# A nanobody against the ParE1/3/4 toxin

The target was the ParE1/3/4 toxin from Mesorhizobium: MQLRGRKHEPVAYSLSPRAEADLERLYREGFDRFGEKQADLYALDLIRAFELLGENPGMARLRYEIEPPARIHSHRSHLIIYEEVDDLVVILRIRHACENWAERPL

The starting nanobody was: QVKLQQSGGGLVQPGGSLRLSCAASESIANVQIVGWYRQAPGNQRELVATIILDTLKIYADSVKGRFTISRDNAKNTVYLQMNNLEPGDTAVYYCNLIVRIGRNSFEKYWGQGTQVTVSS

Backbone model:
Amino acid sequence: MQLRGRKHEPVAYSLSPRAEADLERLYREGFDRFGEKQADLYALDLIRAFELLGENPGMARLRYEIEPPARIHSHRSHLIIYEEVDDLVVILRIRHACENWAERPL
Amino acid sequence: QVKLQQSGGGLVQPGGSLRLSCAASESIANVQIVGWYRQAPGNQRELVATIILDTLKIYADSVKGRFTISRDNAKNTVYLQMNNLEPGDTAVYYCNLIVRIGRNSFEKYWGQGTQVTVSS
């Protein structure tokens, strides 16, 4: 009996244009400060975090103090700000945890 | 084990163009990061361009607007198109692929290097 198999599914998340710019900035800064190996490792680590969020969109609660409401997942020294739209996780921003994110979270 | 074969380098006059290729021995569909790096004599290896995931392209400031990184998954090949070349672009260029081999496992592969010489 053939059990259900996972079809080749698209990745369950996407990056907003601002999140892409955040990732670019983070990668360039990491490369300049720590070199290629560390920048690559952190980028790969973030990608795994995005995949986890895509698989578990509700793991962070919805923050209604943010306008519009969004979810925040802490990952190492960064905050991943995301939303779920039509069963897809959209990564909205990647902010350093020490930034003034409460003033402008998005 | 993925093997990378580079081609497309050579000698070119300032203002000229070259296209570097980096052909993989296996499918590159699982490649998470593509990089092009260069090293001139007496200098450290520096980043030229990177693709993260399939779409996010990052360039060193010195090449932005002149160089274009791309990947062709159907041909298992990554490219660096270099336009308006300058003598400062003279270096050995290396491609680099980081391939996902498990949920938390990656392998990094380097090409053999390709000389680019820009001489007036």

The site was mostly helical. It offered the target's hydrophobic L23, Y27, F31, L44 and I47, among charged residues such as E24, R28, E36, D40, R48 and E51. Nanobody positions are numbered sequentially along the chain, and every replacement was in the nanobody. All structures and binding changes here came from computation, and none was measured.

## CDR2 and the CDR3 charges

The first design combined T50M, L56H and K108N. T50 had grazed target Y27, L56 had rested on target L23 and E24, and K108 had formed salt bridges with target E36 and D40. It ranked far below the starting nanobody and had no reliable pose, so the cause was unclear.

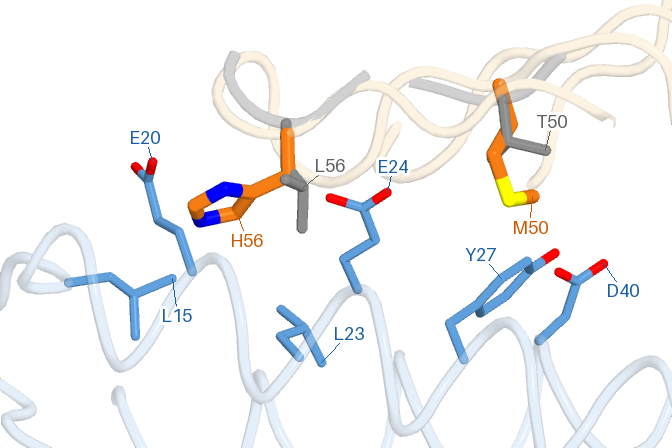
L56H and T50M, overlaid on the earlier pose near target L23, E24 and Y27, with old side chains gray, new ones orange and target residues blue. In every panel, a dashed line is a polar contact in that particular model; the text counts only contacts that most of the models share.

Next came I52T and R100Y, where isoleucine had lain against target Y27 and arginine had paired with target E51. By the model, binding became much less likely. No dependable pose emerged, though losing either hydrophobic surface or a charge pair could have mattered.

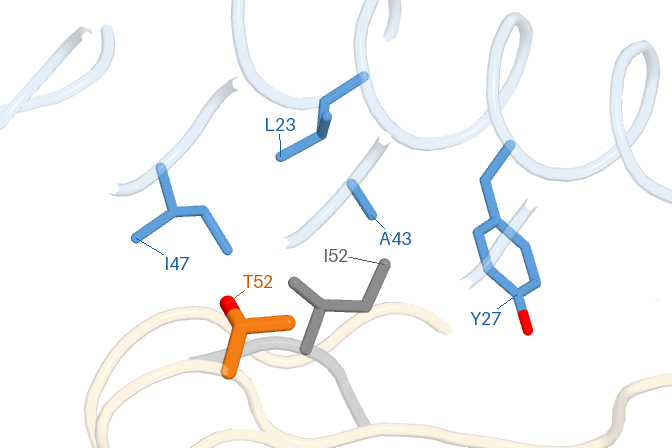
I52T beside target L23, Y27, A43 and I47.

L56F, R103L and K108R changed the leucine on target L23 and E24, an arginine paired with target E55, and the lysine between target E36 and D40. Predicted binding weakened. F56 kept only L23, L103 found no stable partner, and R108 held only D40. Those losses apparently outweighed new contacts elsewhere.

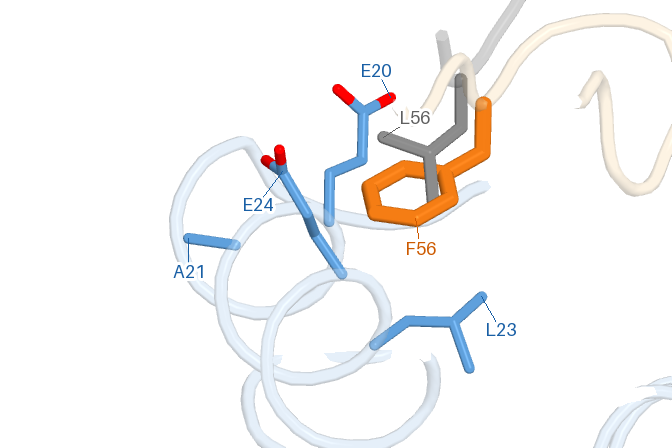
L56F near target E20, L23 and E24.

## Around target Y27, D40 and L44

Q32W, T50F and F106W enlarged the residues lying on target L44 (Q32 and F106) and the threonine near target Y27. This design ranked far lower. The model could not place it confidently; perhaps the added bulk did not fit.

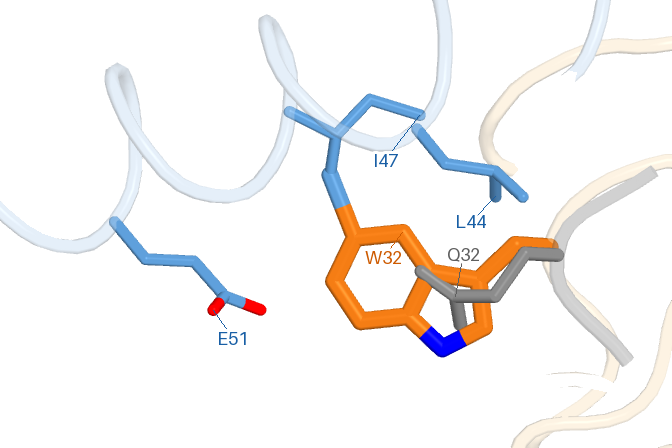
Q32W near target L44, I47 and E51.

I33P and T50V replaced an isoleucine spanning target D40 and L44 and that same threonine. The design was predicted to bind more weakly. V50 settled against Y27, but P33 and its neighbor Q32 both left L44, and K108 lost target E36. Poorer coverage of L44 may have contributed.

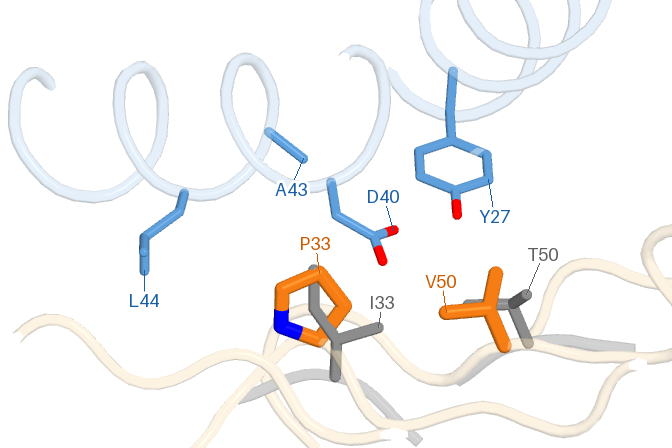
I33P and T50V with target Y27, D40, A43 and L44.

## The polar edges of the site

N96L, R103K and N104K were all in CDR3. N96 had brushed target E36 and D40, R103 had paired with target E55, and N104 had hydrogen-bonded to target R48. The ranking fell steeply, with no trustworthy pose. A lysine near R48 might have been repelled.

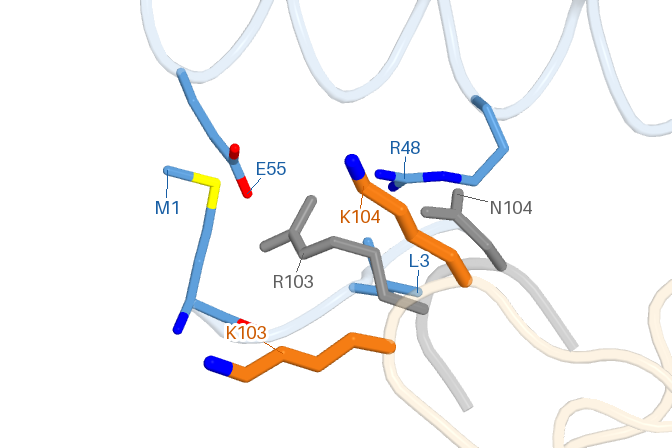
R103K and N104K near target R48 and E55.

Y59K changed a residue whose backbone hydrogen-bonded to target R28, and K108R again changed the partner of target E36 and D40. The model judged binding less likely. The backbone bond survived, but R108 once more reached only D40, suggesting that lysine suited this acidic pair better.

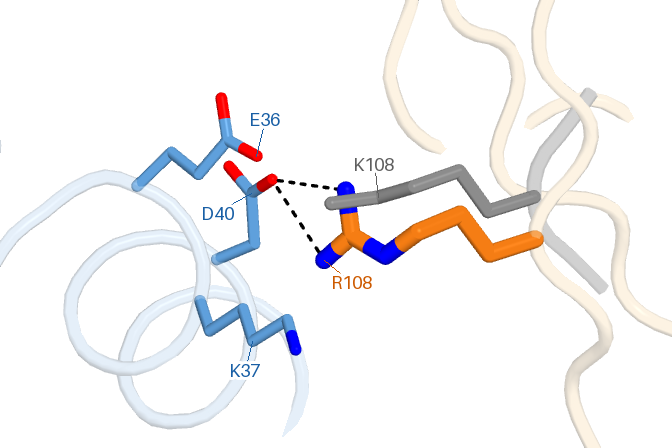
K108R with target E36, K37 and D40.

In A29F, Q32L and R103D, the alanine had no regular contact, the glutamine lay on target L44, and the arginine paired with target E55. This design was predicted to bind more tightly and became the running best. F29 made no lasting contact, L32 stayed on L44, and D103 only skimmed target R48. Leucine plausibly matched the hydrophobic L44 better, but no replacement was tested alone.

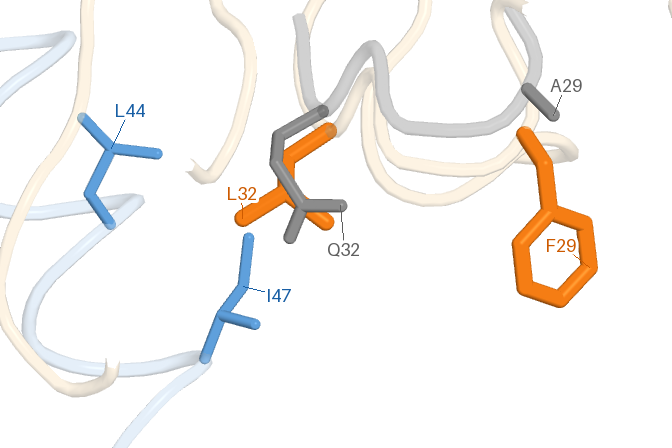
Q32L and A29F, with target L44 and I47.

On that new background came L53A, L56D and N104D. L53 had covered target I47, L56 had met target L23 and E24, and N104 now only grazed target R48. Predicted binding was much weaker. D104 paired with R48 and A53 still reached I47, but D56 left L23 and sat near target E20, where like charges probably repelled.

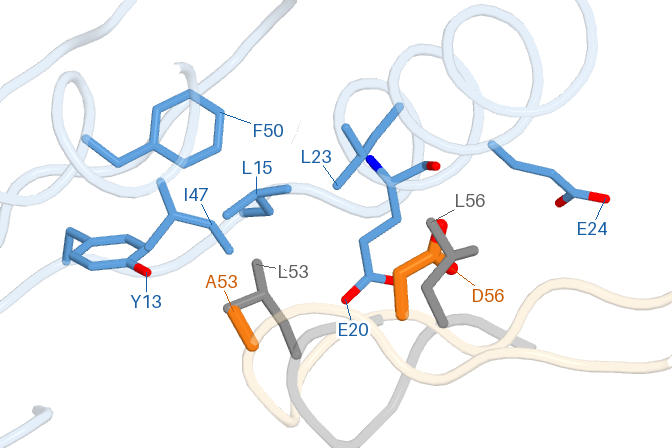
L56D and L53A among target E20, L23, E24 and I47.

K57T, N104R and F106Y altered light contacts with target E24 and R48, respectively, and the ring on target L44. The ranking hardly moved, and the running best stayed. T57 remained marginal and Y106 kept L44. R104 faced the like charge of R48, possibly offset by a new salt bridge from D103 to R48.

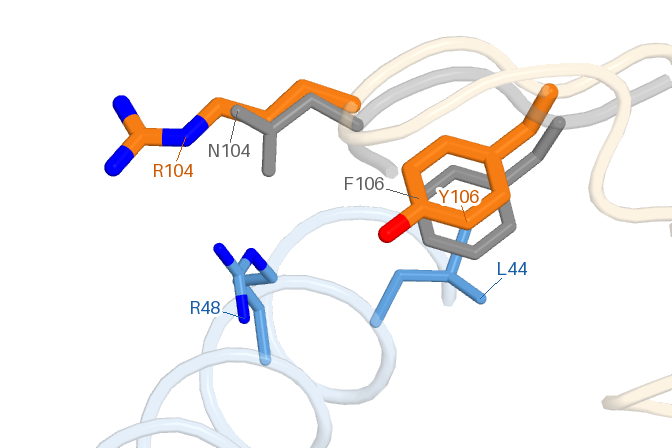
F106Y and N104R beside target L44 and R48.

T55P and R100Y replaced a threonine just reaching target E20 and the arginine paired with target E51, close to target R48. By the model, this design was far less likely to bind. P55 lost contact, Y100 lay against target G5, and I33 left target D40. The E51 salt bridge may have been worth more than any relief from repulsion by R48.

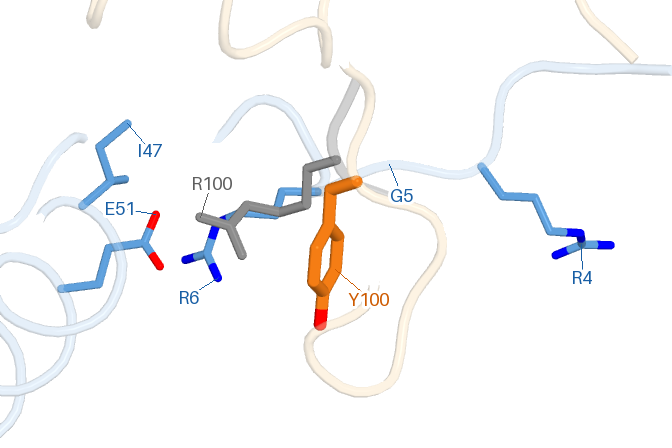
R100Y near target G5, I47 and E51.

## The hydrophobic face and its borders

I52L and I98V changed the isoleucines on target Y27 and on target D40 and L44, respectively. Predicted binding was about the same, so neither was kept. L52 added target L23, while V98 lost D40 and L56 lost target E24. The gain and losses may have balanced.

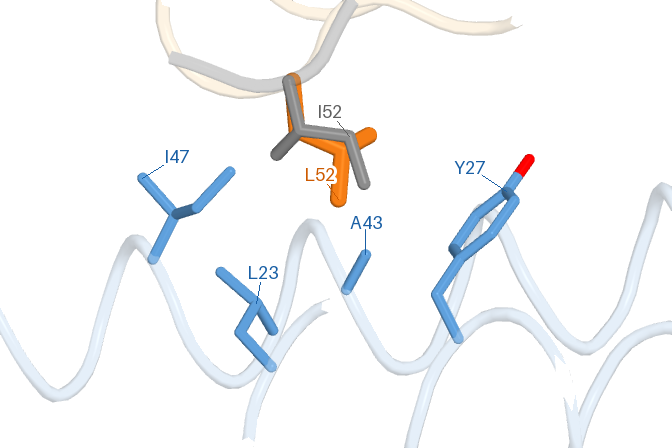
I52L with target L23, Y27, A43 and I47.

Y59S, R100I and N104K involved the backbone link to target R28, the salt bridge to target E51 and a faint contact with target R48. The design ranked far below the running best. Its pose was unresolved, but it had again given up R100.

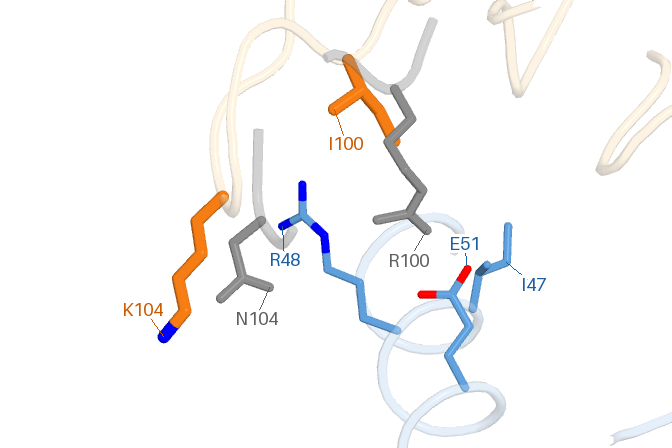
R100I and N104K near target I47, R48 and E51.

I33G, I52V and F106L shrank side chains lying on target D40 and L44, on target Y27, and on L44, respectively. Binding was predicted to be much weaker. With no reliable pose, lost hydrophobic packing was only a possible explanation.

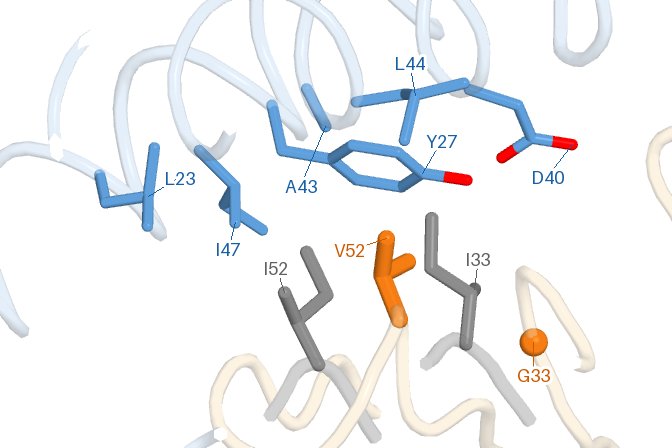
I52V and I33G with target Y27, D40 and L44.

D103L and F106Y replaced the aspartate skimming target R48 and the phenylalanine on target L44. The design ranked higher and became the running best. L103 lay against R48, presumably along its hydrocarbon stem, Y106 kept L44, and framework R45 gained a salt bridge to target E36. Both residues had appeared separately in designs that did not improve, so context seemed to matter.

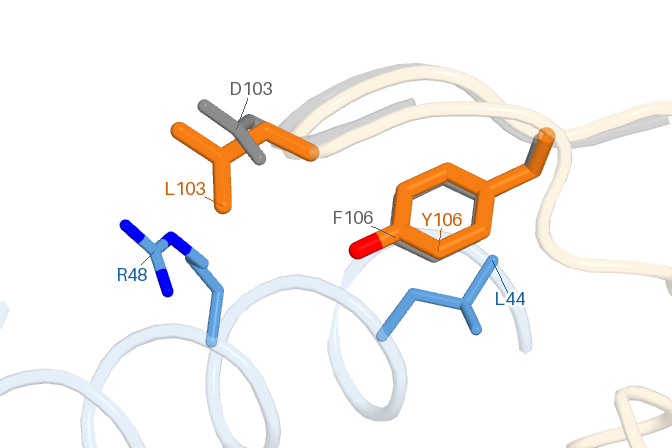
D103L and F106Y beside target R48 and L44.

From there, F29Y, L53M and K57H changed a ring without steady contact, the leucine on target I47 and a lysine grazing target E24. The model found binding about equally likely, and the running best stood. M53 extended to target Y13 and L15, while Y29 and H57 had no stable partners. The extra reach brought no evident net benefit.

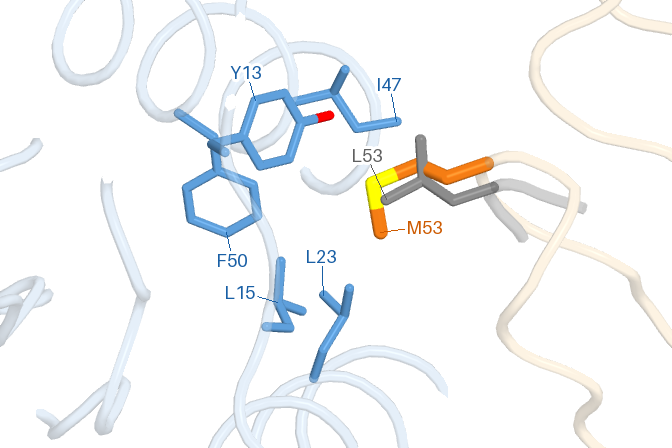
L53M among target Y13, L15 and I47.

L56F, I58Q and R100N replaced the leucine on target L23 and E24, an isoleucine spanning target E24, Y27 and R28, and the partner of target E51. The ranking dropped sharply. No confident structure was available to apportion the loss.

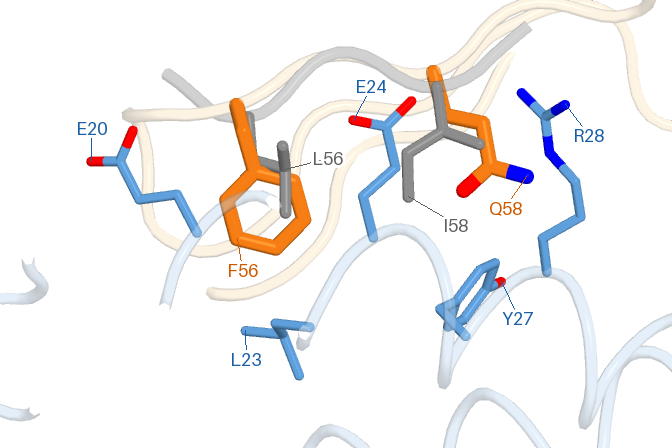
L56F and I58Q near target L23, E24, Y27 and R28.

L53V and I58V shortened the side chains on target I47 and across target E24, Y27 and R28. This design was predicted to bind more weakly. V53 retained I47, but V58 lost Y27, suggesting that isoleucine's extra carbon helped it reach the ring.

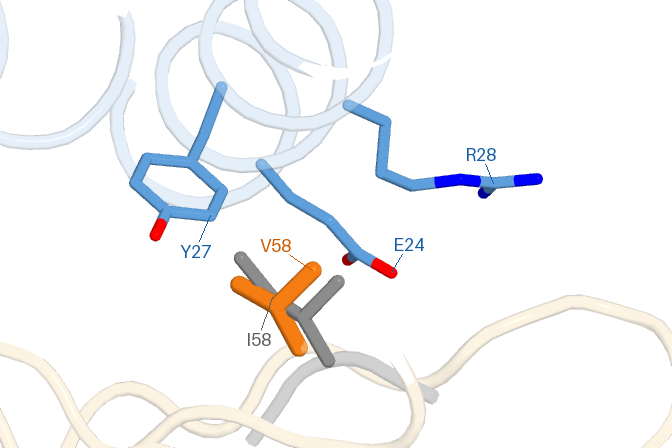
I58V with target E24, Y27 and R28.

## What the target wants

The best design overall carried A29F, Q32L, R103L and F106Y. It ranked above the start, with a moderately confident predicted interface.

Its sequence was: QVKLQQSGGGLVQPGGSLRLSCAASESIFNVLIVGWYRQAPGNQRELVATIILDTLKIYADSVKGRFTISRDNAKNTVYLQMNNLEPGDTAVYYCNLIVRIGLNSYEKYWGQGTQVTVSS

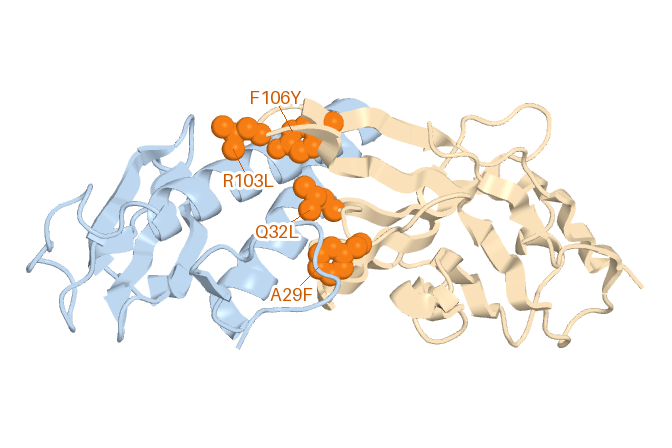
The final complex, with the target pale blue, the nanobody pale orange and side chains that differ from the start as orange spheres.

The predictions favor hydrophobic coverage of target L44 by the nanobody's L32, I33, I98 and an aromatic residue at 106, with L103 against target R48. In CDR2, they favor medium-sized aliphatic side chains: isoleucine or leucine at 52 and isoleucine at 58 for target Y27, leucine or methionine at 53 for target I47, and leucine at 56 for target L23. Framework Y37 and L47 covered target F31 in both the starting and final designs, and were never varied.

At the edges, the predictions favor R100 for target E51 and K108 for target E36 and D40. Every design that replaced either one, or L56, ranked lower. The model also argues against an acid near target E20, shrinking I33, I52 or I58, and adding several bulky rings at once. Because replacements always came in groups, these preferences remain inferences about predicted binding.